Mutating a minibinder against a bacterial AsnC family transcriptional regulator

The target is a bacterial AsnC family transcriptional regulator: MTIKKIMFNISTKSDYGFIVMLELARRYQDGLVSLSDIAKRRKLSSGYLVQILQPLLKAKLVISKEGKGGGYKLARRPKEISVLEIIEALEGKMDLVKCLKRGKECCAGFAACDAKNIWGIIASDVKNMLGKKMLAGLLKKIKN

The starting binder is: SNIDEENRMLEREAYRQIRIMKKLLRRLKRLHKKSHSGEEREELMELMMMAINTMKLLRKIFFP

The predicted pose of the binder on its target:
């Protein structure tokens, strides 16, 4: 297995991070959402939920209030939080693969070299699209 | 109102990128089949995995 991070691979744990972000987005106008309510609604243990929330808190995508009446809410409006921000909080920064920084060491042979260059352009475009897709855009439309 | 149009434009772009990645994946499979270098075969497999994972991500984000 290479030391390089597999770009754009989203773990199952990160899928739950998106679920939590969407839950908080749906309730953005309702104020704080309790840990126990999220845990019950999503059938997650509170311990696991805290682990999911940690990187989101560290990235300042979520804020918390302790104590009675406390809970969690998004730090910004759902239309102000990008999908890219969420992915990078949960998985780390997305690296672009470019041969320019490695020169000829990027290519084991000339046959693969063009594919690596094309991949670099695609990866950059995908990252840009993820930066333009906002959390609000993942919310389902109000029915009909 | 213009948010829906922006989302539709992003969905169209995501669809185009998925089509491009499908073409790249087919080319990578052909290159892998023809390659006799162990190092080149490993690099081609890595690129194929990145294309597959990226298409999965785009589908999850833009076509849930």
């Amino acid at each position: 297995m290479t030391i390089k991070k597999i770009m754009f691979n989203i773990s199952t744990k990160s899928d739950y991070g998106f679920i939590v972000m969407l839950e908080l987005a749906r309730r953005y106008q309702d104020g704080l959402v309790s840990l126990s309510d999220i845990a019950k609604r999503r059938k997650l243990s509170s311990g696991y939920l805290v682990q999911i929330l940690q990187p989101l808190l560290k990235a300042k995508l979520v804020i918390s209030k302790e104590g009675k009446g406390g809970g969690y809410k998004l730090a910004r409006r759902p239309k102000e939080i990008s999908v890219l921000e969420i992915i990078e909080a949960l998985e780390g920064k997305m690296d672009l693969v470019k041969c320019l920084k490695r020169g000829k060491e990027c290519c084991a042979g000339f046959a693969a070299c063009d594919a690596k260059n094309i991949w670099g352009i695609i990866a950059s475009d995908v990252k840009n699209m993820l930066g333009k897709k906002m959390l609000a855009g993942l919310l389902k439309k109000i029915k009909n | 109102s213009n948010i829906d149009e922006e989302n539709r434009m992003l969905e169209r772009e995501a669809y185009r990128q998925i089509r491009i990645m499908k073409k790249l994946l087919r080319r990578l499979k052909r290159l892998h089949k023809k390659s006799h270098s162990g190092e080149e075969r490993e690099e081609l497999m890595e690129l194929m995995m990145m294309a597959i994972n990226t298409m999965k991500l785009l589908r999850k984000i833009f076509f849930p």

None of these binders has been made or tested, so all structures and binding effects are predictions.

The first variant is M21F, in the binder's first helix, where the methionine rests against target I122. With M21F, the binder is predicted to grip the target far worse. The ring reaches target W119, I122 and V126, while binder L57 loses target I87. Extra bulk here may keep the rest of the binder from settling, and the start remains the working design.

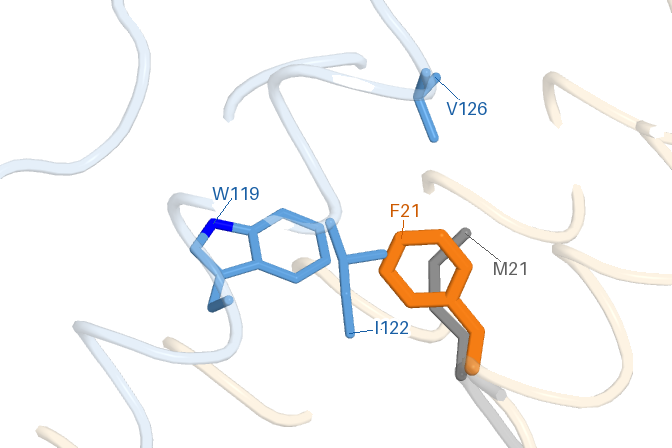
M21F beside target W119, I122 and V126, with the old side chain gray, the new one orange and target residues blue. The close-ups each come from a single predicted structure, whose polar contacts are dashed; some don't hold up in repeat predictions, and the text doesn't count them.

Q17Y replaces a glutamine lying against target M129. Relative to the working design, it is likely neutral for binding. The tyrosine meets target I122, D125 and M129 and hydrogen bonds to D125, but the added contacts bring no clear benefit, and it is not kept.

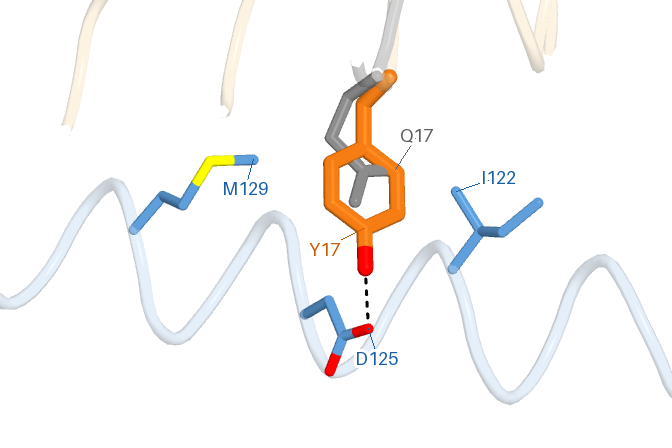
Q17Y with target I122, D125 and M129.

A51I and L57V come together in the second helix, where A51 grazes target W119 and L57 nestles against target F8, I10 and I87. The predicted verdict is strongly unfavorable. No reliable bound arrangement emerges, so crowding at 51 and lost reach at 57 are only guesses at the cause.

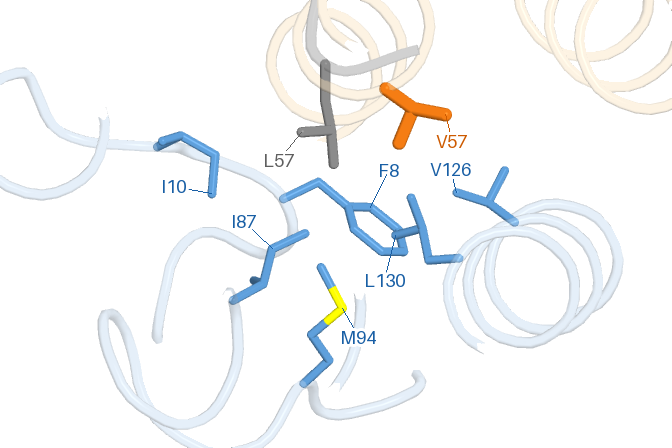
L57V laid onto the earlier pose, with target F8, I10, I87, M94, V126 and L130.

E13L changes a glutamate that leans on target M129. Against the working design, it is computed to be equivalent. Leucine keeps the same contact, which suggests the charge is dispensable there. E13 stays.

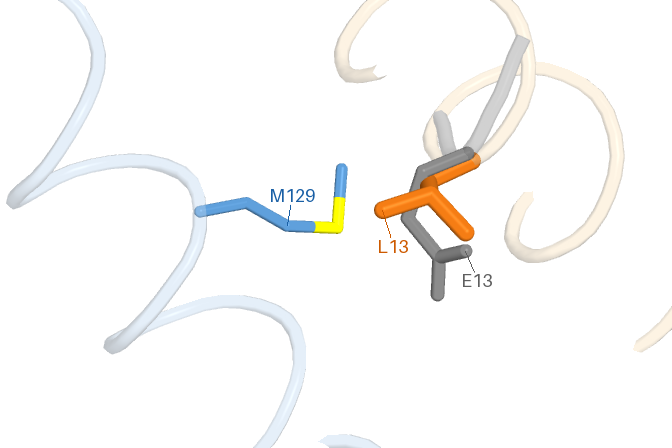
E13L with target M129.

N7A and L24A shorten two first-helix residues: N7 brushes target K133 and G137, and L24 sits against target W119. The pair is likely a setback. A7 has no lasting contact, A24 only skims target I122, and binder L10 loses target K133. Uncovering the tryptophan is a plausible cost, though either mutation could be responsible.

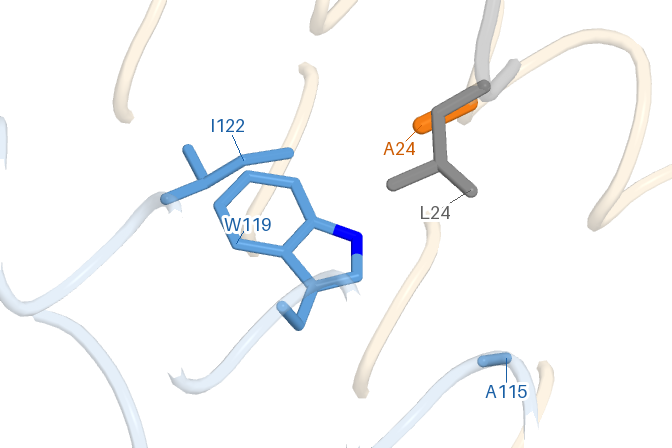
L24A with target A115, W119 and I122.

N7Y and Q17M replace that same asparagine and the glutamine beside target M129. With both, the binder is expected to hold the target much more weakly. Its placement is too uncertain to read contacts from or to divide the blame.

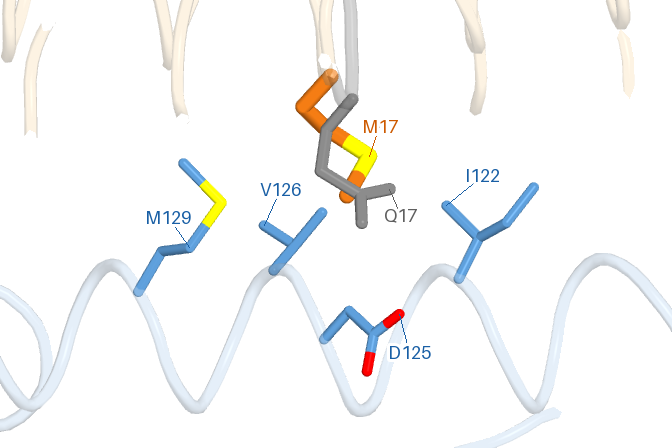
Q17M with target I122, D125, V126 and M129.

I61D changes a second-helix isoleucine tucked against target F18, V83 and L130. Relative to the working design, it is likely very detrimental to binding. There is no trustworthy model of the complex, but a carboxylate among those nonpolar side chains would presumably shed water and get little in return.

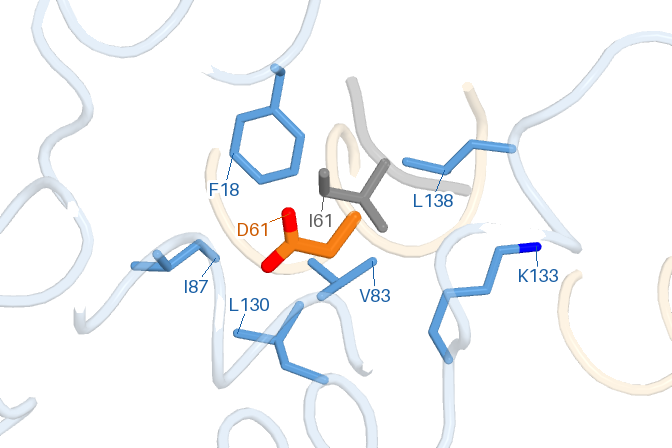
I61D laid onto the earlier pose, with target F18, V83, I87, L130, K133 and L138.

M21A trims the methionine touching target I122. Here the predicted verdict is favorable, and this becomes the working design. Alanine makes no steady contact itself. Binder L10 gains target M129 and binder N53 gains target F8, while binder Q17 and T54 lose target M129 and V126, respectively. Taken with M21F, this suggests that a small residue lets the helices seat better.

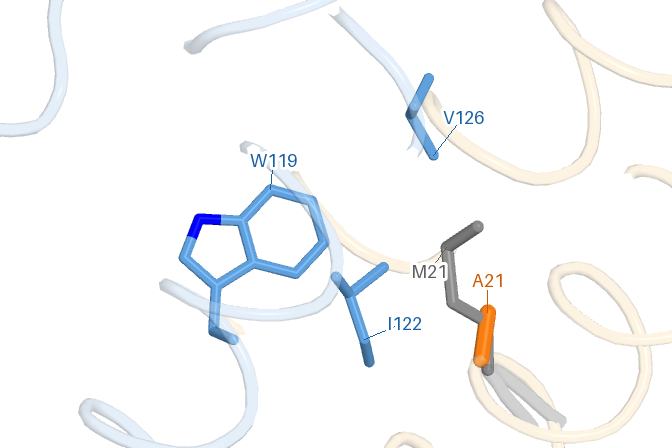
M21A with target W119, I122 and V126.

E13W and K60Y replace the glutamate on target M129 and a lysine that forms a salt bridge with target D15. Against the new working design, predicted binding is far weaker. The tryptophan covers target D125, V126 and M129, the tyrosine meets target D15 and F18, and each hydrogen bonds to its aspartate. Losing the charge pair may outweigh all that, but the tryptophan's bulk could also be at fault.

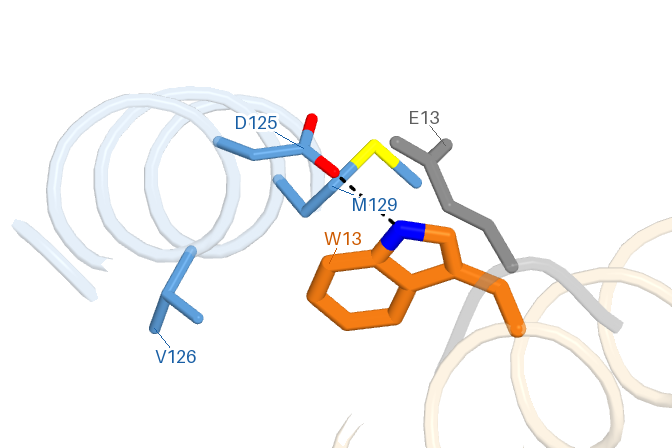
E13W with target D125, V126 and M129.

L24F enlarges a leucine that now contacts target A115 and W119. It is likely an improvement, and it joins M21A in the working design. The ring keeps both partners and adds target I118 and I122, while binder E40 gains a hydrogen bond to the backbone of target A112. Some packing is lost elsewhere, but phenylalanine seems to fill this nonpolar stretch of target helix better.

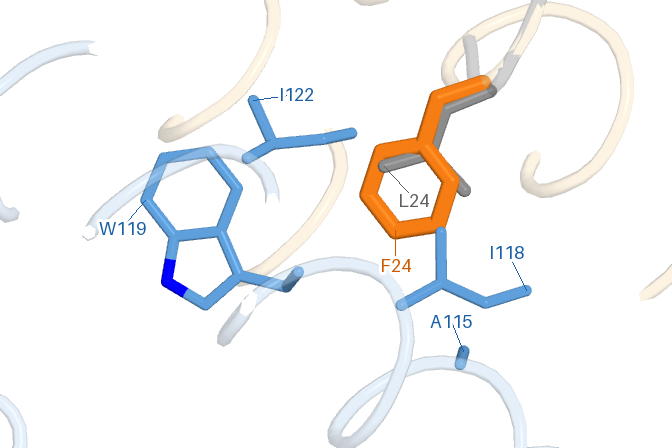
L24F with target A115, I118, W119 and I122.

I20L and L31M alter first-helix residues resting on target I122 and A111, respectively. With these, the modelled grip is about the same. L20 only grazes target I122, while M31 adds target A115, so a small loss and gain may cancel. Neither is kept.

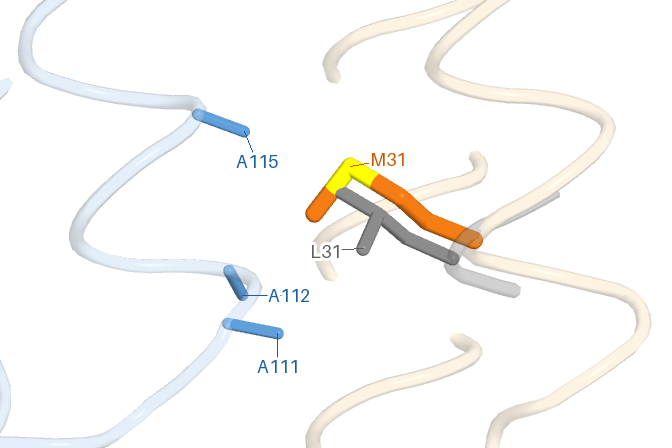
L31M with target A111, A112 and A115.

E46M and F63I change a second-helix glutamate that skims target I6 and a tail phenylalanine with no consistent partner. The pair is likely beneficial for binding, and both enter the working design. M46 merely brushes target K5, while the backbones of binder I63 and K60 now hydrogen bond to target K141. The tail may sit better, but neither mutation can be credited alone.

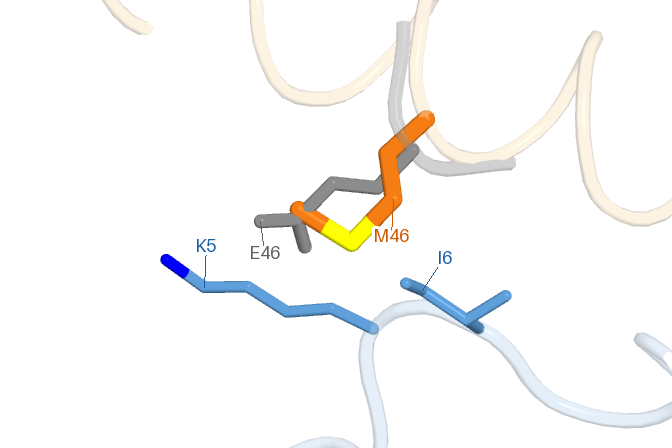
E46M with target K5 and I6.

E43G and L57H replace a glutamate salt-bridged to target K116 and the leucine now against target F8, I10, I87 and L130. The computed verdict is strongly unfavorable. Glycine gives up the bridge, histidine keeps only target F8 and I10, and binder I61 loses target F18. Both the missing charge and a polar ring in a greasy site could contribute.

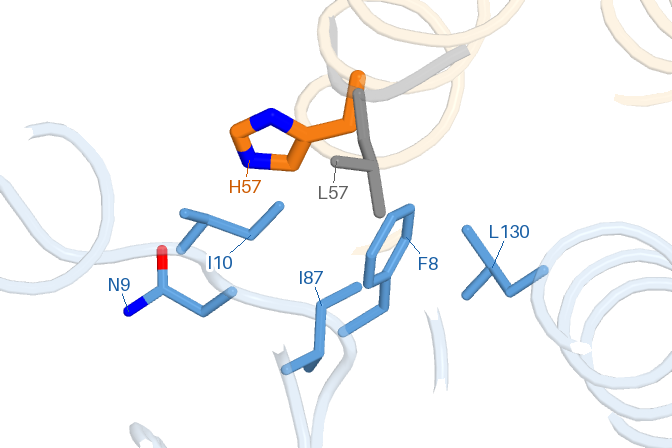
L57H with target F8, N9, I10, I87 and L130.

N7L changes only the asparagine that lightly touches target K133 and G137. Compared with the working design, it is predicted to be far weaker, with no dependable binding pose. The asparagine's slight contacts do not explain so large an effect.

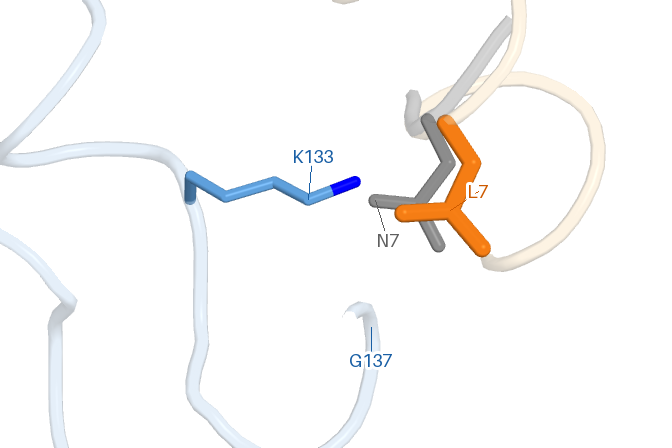
N7L laid onto the earlier pose, with target K133 and G137.

M46H swaps the methionine that brushes target K5. It is likely a wash. Histidine lies against target K4 and I6, while binder N53 loses target F8. The position appears fairly tolerant, and M46 stays.

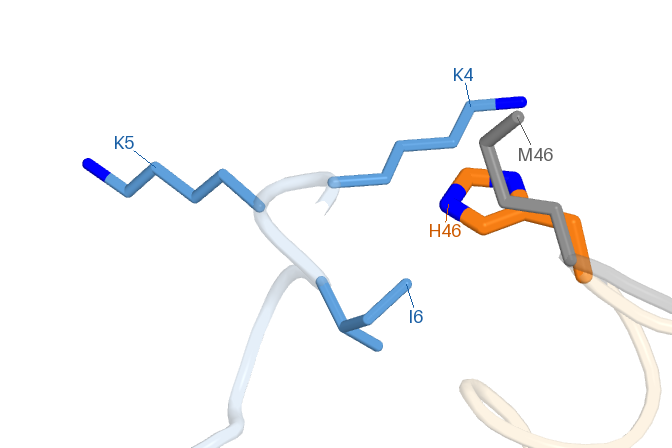
M46H with target K4, K5 and I6.

A14D puts a charge on a first-helix position just within reach of target M129. With it, the binder is predicted to grip far worse and cannot be placed with confidence. Aspartate is probably too polar or too large so close to the methionine.

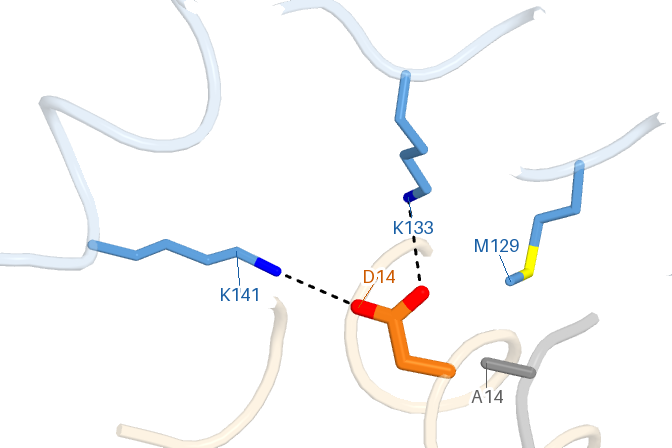
A14D laid onto the earlier pose, with target M129, K133 and K141.

E43R and L57G reverse the charge facing target K116 and remove the side chain against target F8, I10, I87 and L130. Relative to the working design, they are likely detrimental. Arginine turns to target F110 and hydrogen bonds to the backbone of target C106, while glycine scarcely reaches target F8. The new contacts may partly offset the lost bridge and packing, but the effects cannot be separated.

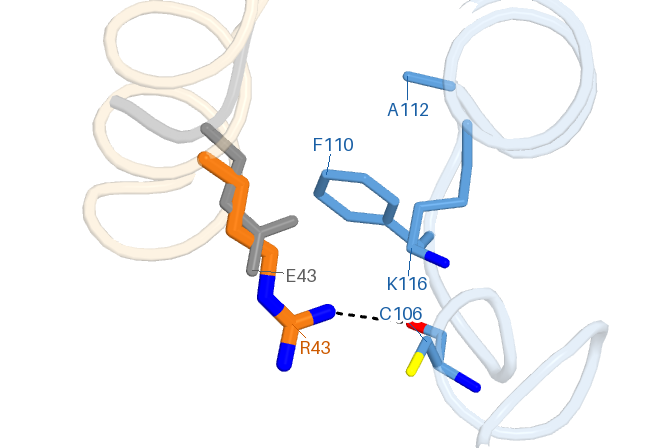
E43R with target C106, F110, A112 and K116.

The best design carries M21A, L24F, E46M and F63I. It has a confidently modelled interface and is predicted to bind far better than the start: SNIDEENRMLEREAYRQIRIAKKFLRRLKRLHKKSHSGEEREELMMLMMMAINTMKLLRKIFIP

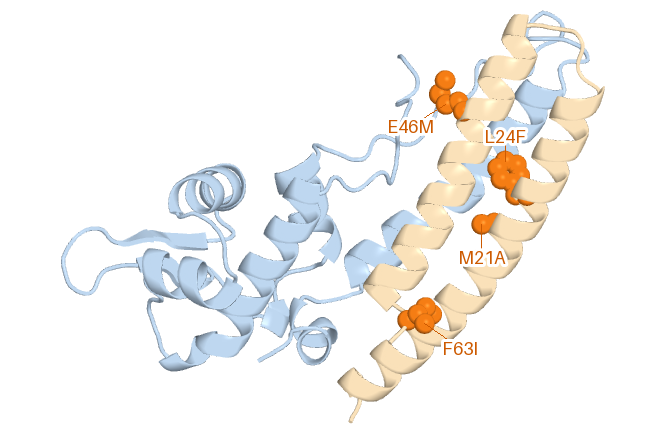
The final complex, with the target pale blue, the binder pale orange and side chains that differ from the start as orange spheres.

For this target, the predictions favor a nonpolar binder face with charge pairs at its ends. Binder F24, I20, L47, M50 and T54 cover the helix around target W119 and I122, with an aromatic ring preferred at 24 and a small side chain at 21. Binder L10, L58 and F62 gather around target M129. Binder L57 and I61 supply aliphatic bulk against target F8, I10, F18 and L130, while binder E43 and K60 pair with target K116 and D15, although positions 43, 57 and 60 change only in double mutants. Binder M46 and I63 are favored as a pair, with the tail's backbone bonding to target K141.

On the binder, the predictions argue against an aromatic ring at 21, aspartate at 14 or 61, and replacing N7. They also give no reason to add bulk just to gain contacts, since a side chain that touches more of the target often leaves predicted binding unchanged or worse.